Client: Which surface of the target, a DUF551 domain-containing protein from Xenorhabdus, does this nanobody cover? Both chains are numbered sequentially, without antibody numbering.

Target: MIKINQSELLVAILNEAARQNSGIEIEGHQFNEITKAADLICAVLEGKAIEQQMIPWVNVQDRMPVDDDGYSPPCLVYVSCGSLSGGGYDHWDTNINQWSVHENDEVTHWCYMTDIPAPVTKEKQP

Starting nanobody: QVQLVESGGGVVQAGGSLRLSCAASGSTDNIVIMAWYRQAPGNVRRLVAAIKIRGGTLNYEDSVRGRFTISRDNAENTVSLQMNSLKPEDTAIYYCNVKKADFRLFELYQSWGQGTQVTVSS

Predicted structure:
Amino acid sequence: MIKINQSELLVAILNEAARQNSGIEIEGHQFNEITKAADLICAVLEGKAIEQQMIPWVNVQDRMPVDDDGYSPPCLVYVSCGSLSGGGYDHWDTNINQWSVHENDEVTHWCYMTDIPAPVTKEKQP
Amino acid sequence: QVQLVESGGGVVQAGGSLRLSCAASGSTDNIVIMAWYRQAPGNVRRLVAAIKIRGGTLNYEDSVRGRFTISRDNAENTVSLQMNSLKPEDTAIYYCNVKKADFRLFELYQSWGQGTQVTVSS
Repeated sequence: MIKINQSELLVAILNEAARQNSGIEIEGHQFNEITKAADLICAVLEGKAIEQQMIPWVNVQDRMPVDDDGYSPPCLVYVSCGSLSGGGYDHWDTNINQWSVHENDEVTHWCYMTDIPAPVTKEKQP
Repeated sequence: QVQLVESGGGVVQAGGSLRLSCAASGSTDNIVIMAWYRQAPGNVRRLVAAIKIRGGTLNYEDSVRGRFTISRDNAENTVSLQMNSLKPEDTAIYYCNVKKADFRLFELYQSWGQGTQVTVSS
């Protein structure tokens, strides 16, 4: 997981502003506006980093996996059957237009196993 | 491994019937699909019919729909193909196929029979 150091970003913004505006003091309300901008930038960047770590689910209503010699590469599937739901393993069989393991109406989403993001192994800075 | 033993092929006149049978033995756990394919001379091997073990969904090639019936018997390790109203264009080597899932390695394994000749004469 990528963590944005807000203080370092704020300092970098302030240093650049001071470099470009030598001879001008930064007033309190200008500092508050720069701080708000740094907060927003950090939130956007952290949101993008979280999105990149998410499973890239494909809705079965949008498209199905590609054929690889009669059936798809291995997929992670999201299975919903009554009160039970969770991940599973499957292949889409393109000869019969069926999932090989699960019933078609149980699978709502899929992604290729190769597209699952690697887990983040360090949450804190060294 | 899965071993497949096919039977029931032969020579028949157009309009006739044949019943193919395929018995699976060996490591038959996690079979997910049982199917029949055929290959005519000079052509690629193509699906004829399949049965999906979970749910029992049946699939047929368009040219055989209504004439051929795939079924599993009570043993669940034997798949049959009843072929009625046979035409000369049904002449081919018919192959039994099973797909077996490996849930640890995330792989499908296919096993094929040796094939049985079906010849439909005019």

Consultant: Mostly loops: the target's Y71 and the stretch from H91 to E103, plus strand residue Y89 and helical E106 and M113. All structures and binding effects here are computed predictions, not measurements.

Client: The first trial makes R54K and G55I in CDR2, and E107R and L108N in CDR3. R54 forms a salt bridge with the target's E106 and rests on its E103, which G55 grazes. E107's backbone bonds to target Y89, and L108 lies against target Y71 and H91. Is the variant stickier?

Consultant: No, it is predicted to be far less sticky. No reliable bound arrangement emerges, and the four changes cannot be judged separately.

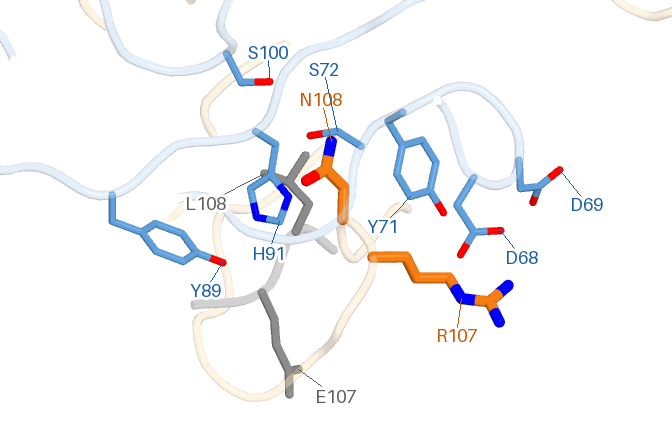
L108N and E107R near target Y71, Y89 and H91, with old side chains gray, new ones orange and target residues blue. These views use one predicted model apiece and draw its polar contacts as dashes; the description keeps to bonds found in a majority of the models.

Client: Do K52V, E107H and L108H hurt binding? K52, in CDR2, hydrogen-bonds to the target's Q98 and to the backbone of its W99 and H102.

Consultant: Yes, predicted binding suffers badly, and the nanobody has no convincing placement. Valine cannot make lysine's side-chain hydrogen bonds, though the histidines could also matter.

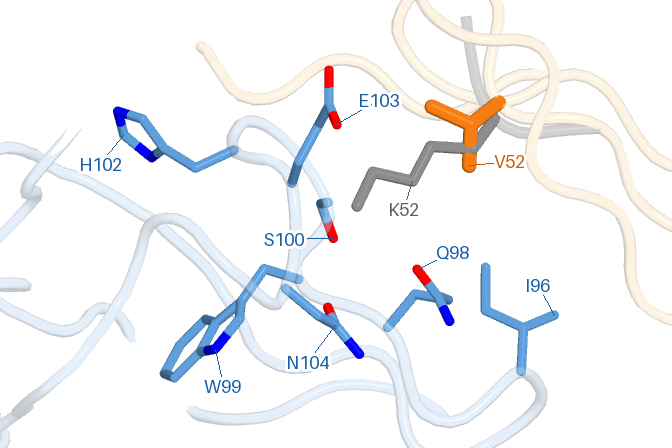
K52V, laid onto the earlier design's pose, near target Q98, W99 and H102.

Client: Take M34T, F106Y, E107R and L108M. M34, in CDR1, has no lasting contact, while F106, in CDR3, sits against the target's Y89 and M113. Does this variant bind more tightly than the start?

Consultant: Yes, more tightly in the prediction, so it becomes the current lead. The old contacts persist, M108's backbone gains a hydrogen bond to target Y71, and the binder's Q110 gains one to target D69's backbone. Replacing glutamate with arginine may suit this acidic surface, but no change is isolated.

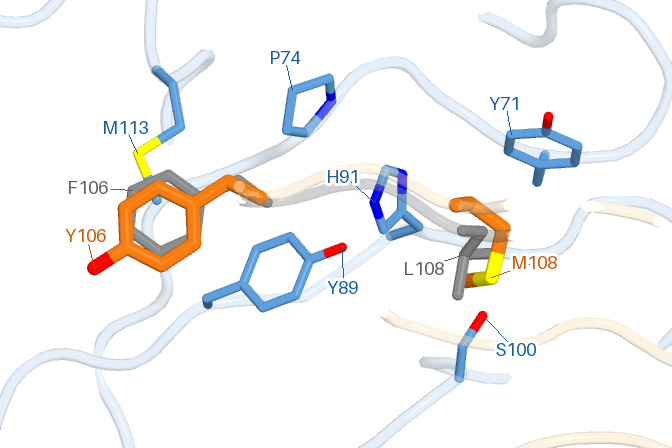
L108M and F106Y with target Y71, Y89, H91 and M113.

Client: Do R54H, F103T and Y106F raise, lower or preserve binding? R54 pairs with target E106, F103 in CDR3 lies against target Y89 and V101, and Y106 against target Y89 and M113.

Consultant: They lower predicted binding sharply, leaving the docking uncertain. Histidine is shorter than arginine and mostly neutral, and threonine lacks a ring, so a lost salt bridge and lost packing are both plausible causes.

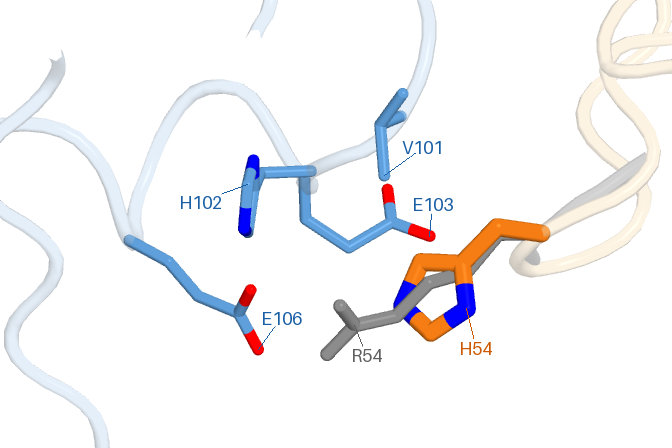
R54H near target E103 and E106.

Client: T57, in CDR2, only brushes the target's Q98. Does T57H make the nanobody stickier?

Consultant: Yes, stickier as modelled, and it joins the current lead. Histidine reaches the target's E103 with a hydrogen bond, which apparently outweighs the bond lost between the binder's N59 and target I96's backbone.

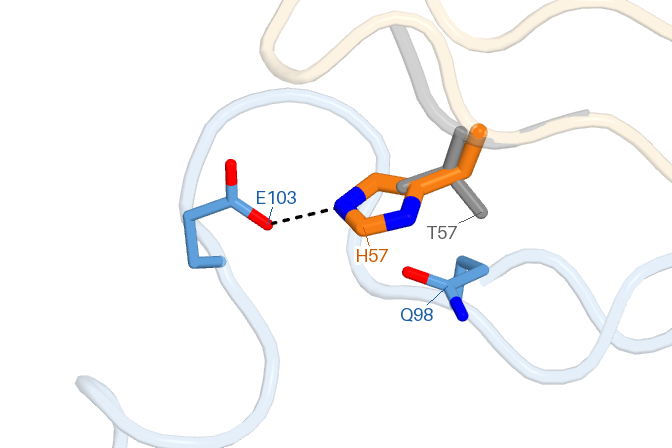
T57H with target Q98 and E103.

Client: Do N59F, A101Y and F103W hurt? N59 in CDR2 touches target I96, A101 in CDR3 grazes target Y89, and F103 meets target Y89 and V101.

Consultant: Yes, they hurt predicted binding. F59 touches target I96 and Q98, and Y101 reaches target Y89 and V101, but W103 loses steady contact. Y106 also leaves target M113, and R107 loses its bond to target Y89. The larger rings may crowd CDR3 out of position.

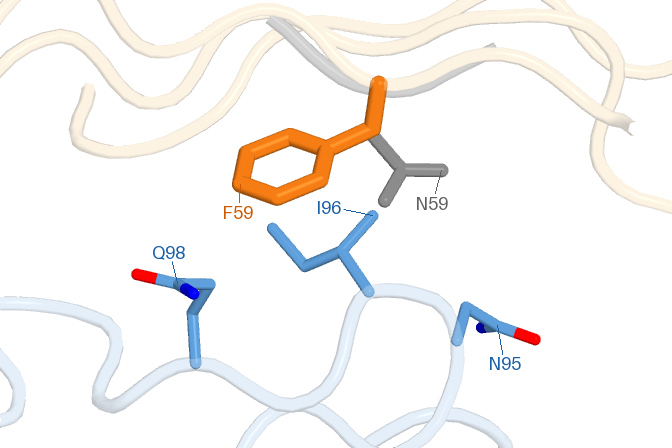
N59F beside target N95, I96 and Q98.

Client: D29, in CDR1, has no steady partner on the target. Does D29S bind more tightly than the current lead?

Consultant: No, it is expected to bind about as tightly, and is not kept. Serine makes no steady contact either, which probably explains the indifference, although H57 now also packs against target E103.

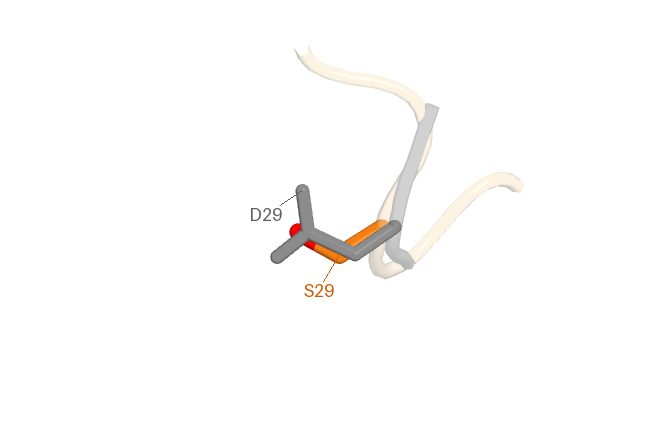
D29S, with no target residue close enough to draw.

Client: What does K52L do to binding? The lysine rests on target Q98 and W99, bonding to Q98 and the backbone of W99 and H102.

Consultant: It lowers it greatly in the prediction, and no dependable complex appears. Leucine offers hydrocarbon bulk but no side-chain donor, suggesting that this target loop needs lysine's charged tip.

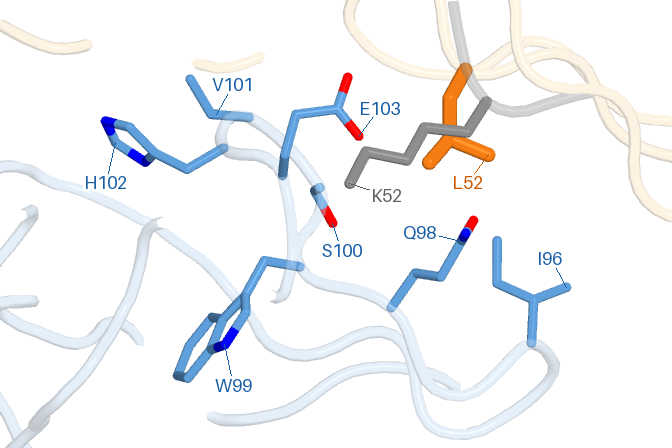
K52L near target Q98, W99 and H102.

Client: Are I33L, Y106L and R107K together stickier? I33, in CDR1, touches the target's D93, I96 and S100. Y106 meets target Y89 and M113, and R107's backbone bonds to that Y89.

Consultant: No, far less sticky by prediction. L33 loses target S100, while L106 and K107 keep their partners and H57 adds packing against target E103. Such small shifts do not explain the drop.

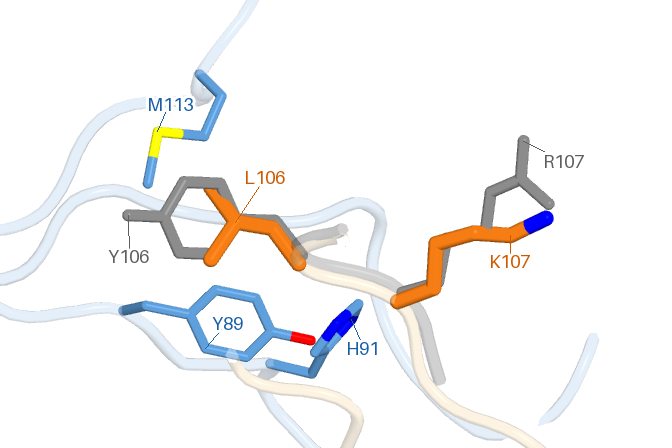
Y106L and R107K with target Y89, H91 and M113.

Client: Do H57R, K99R, Y106F and M108L hurt binding? H57 bonds to target E103. K99, in CDR3, pairs with target D93, bonds to G70's backbone and touches Y71. Y106 covers target Y89 and M113, and M108 target Y71 and H91.

Consultant: Yes, the computed loss is large. R57 trades target E103 for Q98, and R99 keeps its salt bridge but loses target G70. The binder's K52 loses its bond to target Q98, and I33 leaves target I96. F106 and L108 keep their contacts, so the missing hydrogen bonds are likelier causes.

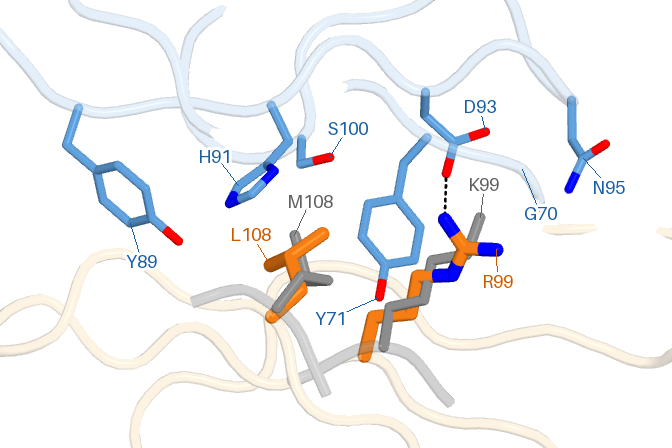
K99R and M108L with target G70, Y71, H91 and D93.

Client: Consider I33V, A101V and D102S. I33 touches target D93, I96 and S100, while A101 and D102 in CDR3 just skim target Y89. Is binding tighter than for the current lead?

Consultant: Yes, it is predicted to be tighter, and all three carry forward. The binder's V101 now nestles against the target's Y89 and V101. V33 keeps only target I96, S102 still skims Y89, and K99 stops touching target Y71. Modest added packing and one less negative charge may help, but the credit cannot be divided.

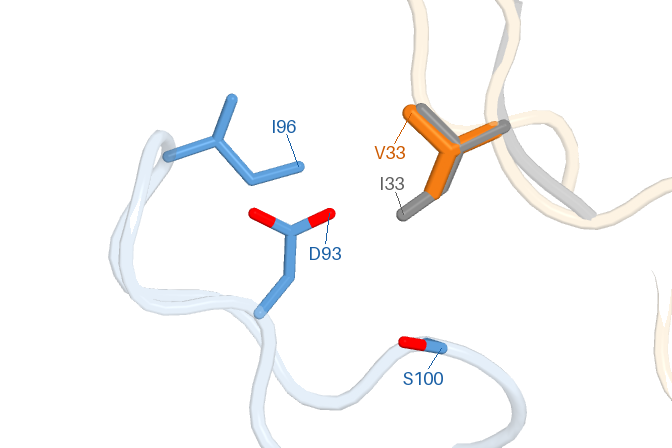
I33V with target D93, I96 and S100.

Client: Which way do K52S, K99R, F103L and R107S move binding? K52 holds the target's W99 and H102 backbone, K99 its G70 and D93, F103 its Y89 and V101, and R107 its Y89.

Consultant: They lower modelled binding steeply, with no trustworthy fit. Serine is probably too short to replace K52, but three other contact residues change with it.

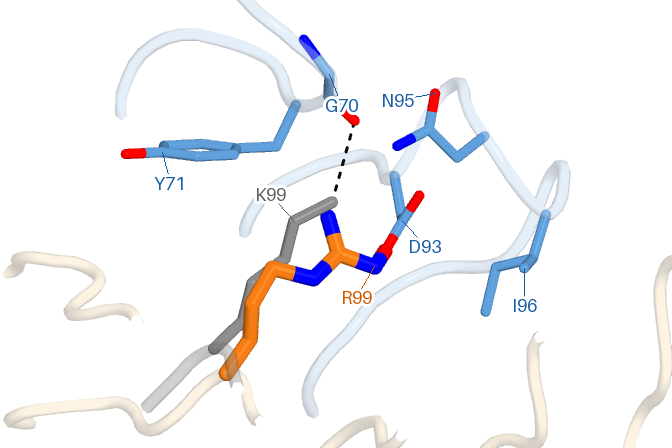
K99R near target G70, Y71 and D93.

Client: Would V32S, K52V and Y106F make it stickier? V32, in CDR1, leans on target S100, K52 bonds to the target's loop backbone, and Y106 covers target Y89 and M113.

Consultant: No, much less sticky in the prediction, without a settled binding position. Given the K52L result, losing that lysine could be enough, so this says little about V32S.

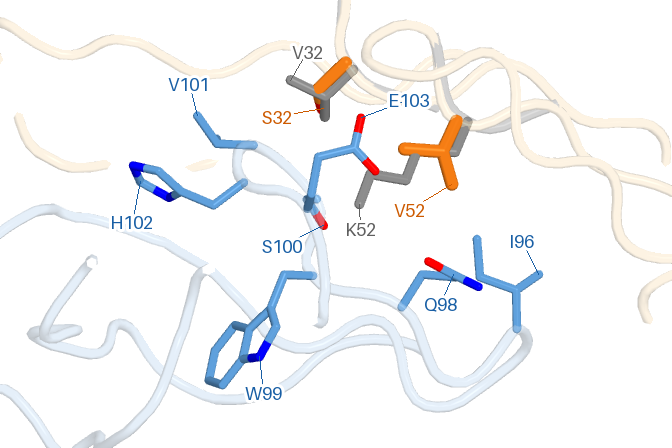
K52V and V32S near target W99, S100 and H102.

Client: Does Y106F alone hurt, given that the tyrosine lies against target Y89 and M113?

Consultant: No, predicted binding is essentially unchanged, and the current lead keeps tyrosine. Phenylalanine touches the same pair, so the hydroxyl seems dispensable. F106Y probably did not drive the earlier gain.

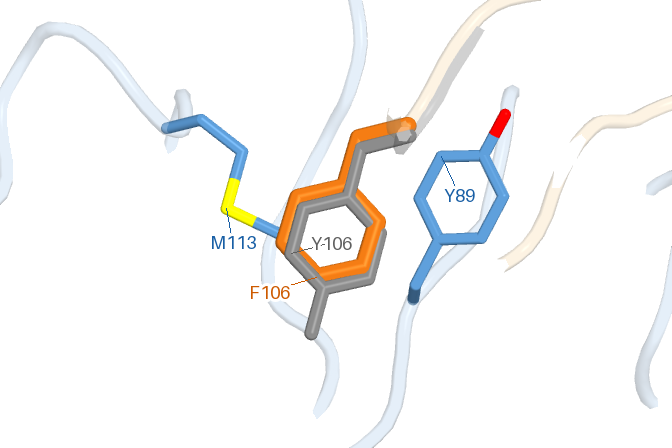
Y106F with target Y89 and M113.

Client: Does K52Y bind more tightly than the current lead, whose lysine rests on target Q98 and bonds to the W99 and H102 backbone?

Consultant: No, it is expected to bind far less tightly, and its placement is unclear. A bulky ring with one hydroxyl presumably cannot stand in for an ammonium group that donates several hydrogen bonds.

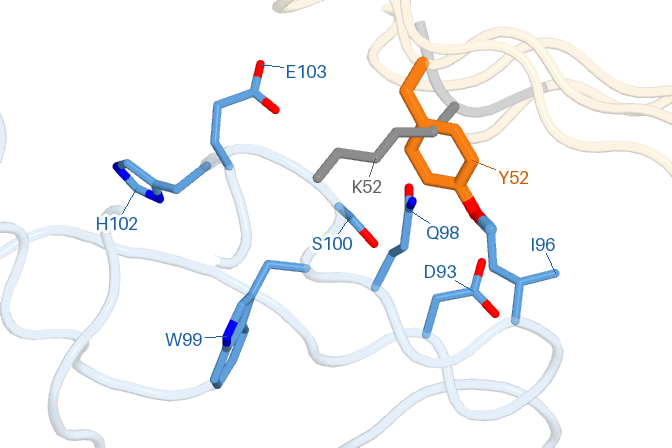
K52Y near target Q98, W99 and H102.

Client: Y106L removes the ring that meets target Y89 and M113. Does it raise, lower or preserve binding?

Consultant: It preserves predicted binding, and the current lead stands. Leucine touches both residues, and K99 regains target Y71. Hydrophobic bulk seems sufficient here, which points to I33L or R107K in the earlier triple change, though that had a different background.

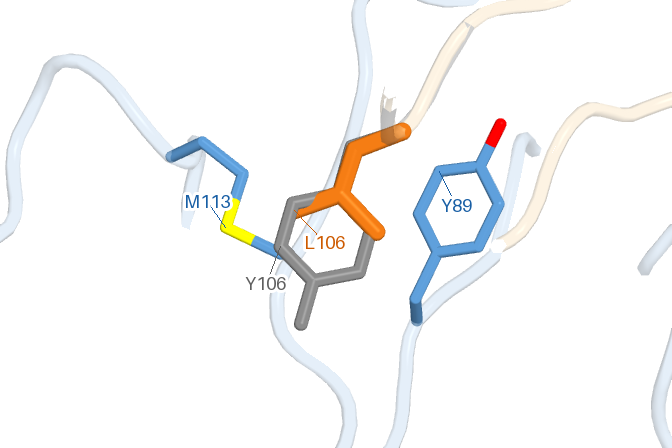
Y106L with target Y89 and M113.

Client: K52R keeps the positive charge beside target Q98 and the W99 and H102 backbone. Is it stickier?

Consultant: No, far less sticky as computed. Arginine keeps both backbone bonds, exchanges target Q98 for I96 and forms a salt bridge with target E103, while K99 regains target Y71. However, R54 stops packing against target E103, and the binder's V101 leaves the target's V101. The larger head group may displace its neighbours, so charge alone seems insufficient.

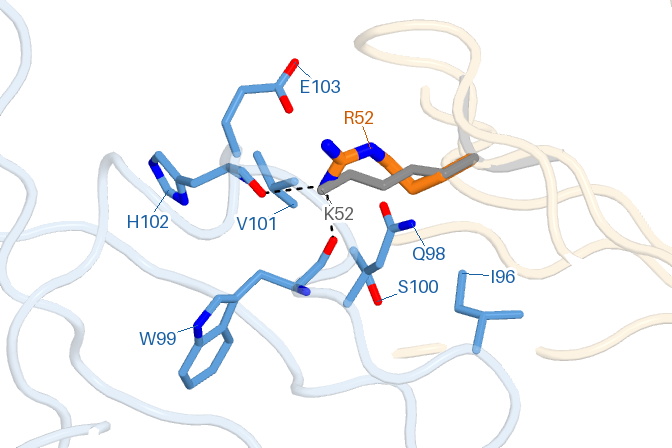
K52R with target I96, Q98, W99, H102 and E103.

Client: Which design comes out best overall?

Consultant: The current lead, carrying I33V, M34T, T57H, A101V, D102S, F106Y, E107R and L108M. It is predicted to bind far better than the start, with moderate confidence in the interface.

Final nanobody: QVQLVESGGGVVQAGGSLRLSCAASGSTDNIVVTAWYRQAPGNVRRLVAAIKIRGGHLNYEDSVRGRFTISRDNAENTVSLQMNSLKPEDTAIYYCNVKKVSFRLYRMYQSWGQGTQVTVSS

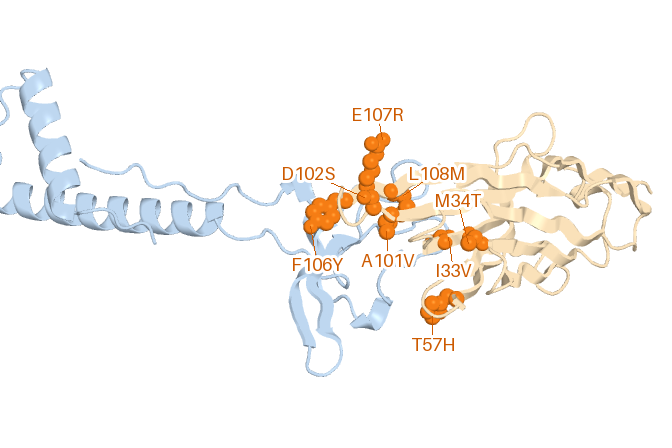
The final complex, target pale blue and binder pale orange, with side chains that differ from the start as orange spheres.

Client: What does this target want from a binder?

Consultant: The predictions most clearly favor lysine at binder position 52, donating hydrogen bonds to the target's W99 and H102 backbone. They also favor histidine at 57 for target E103. R54 and K99 supply salt bridges to target E106 and D93, though neither is tested alone. Framework residues Y37 and L47, never varied, meet target N95.

Around target Y89, V101 and M113, the favored side chains are hydrophobic: valine at binder position 101, phenylalanine at 103, and tyrosine, phenylalanine or leucine at 106. The binder's M108 and Q110 cover target Y71. Avoid replacing K52, even with arginine, and be wary of adding several large rings at once, since new contacts can cost existing ones.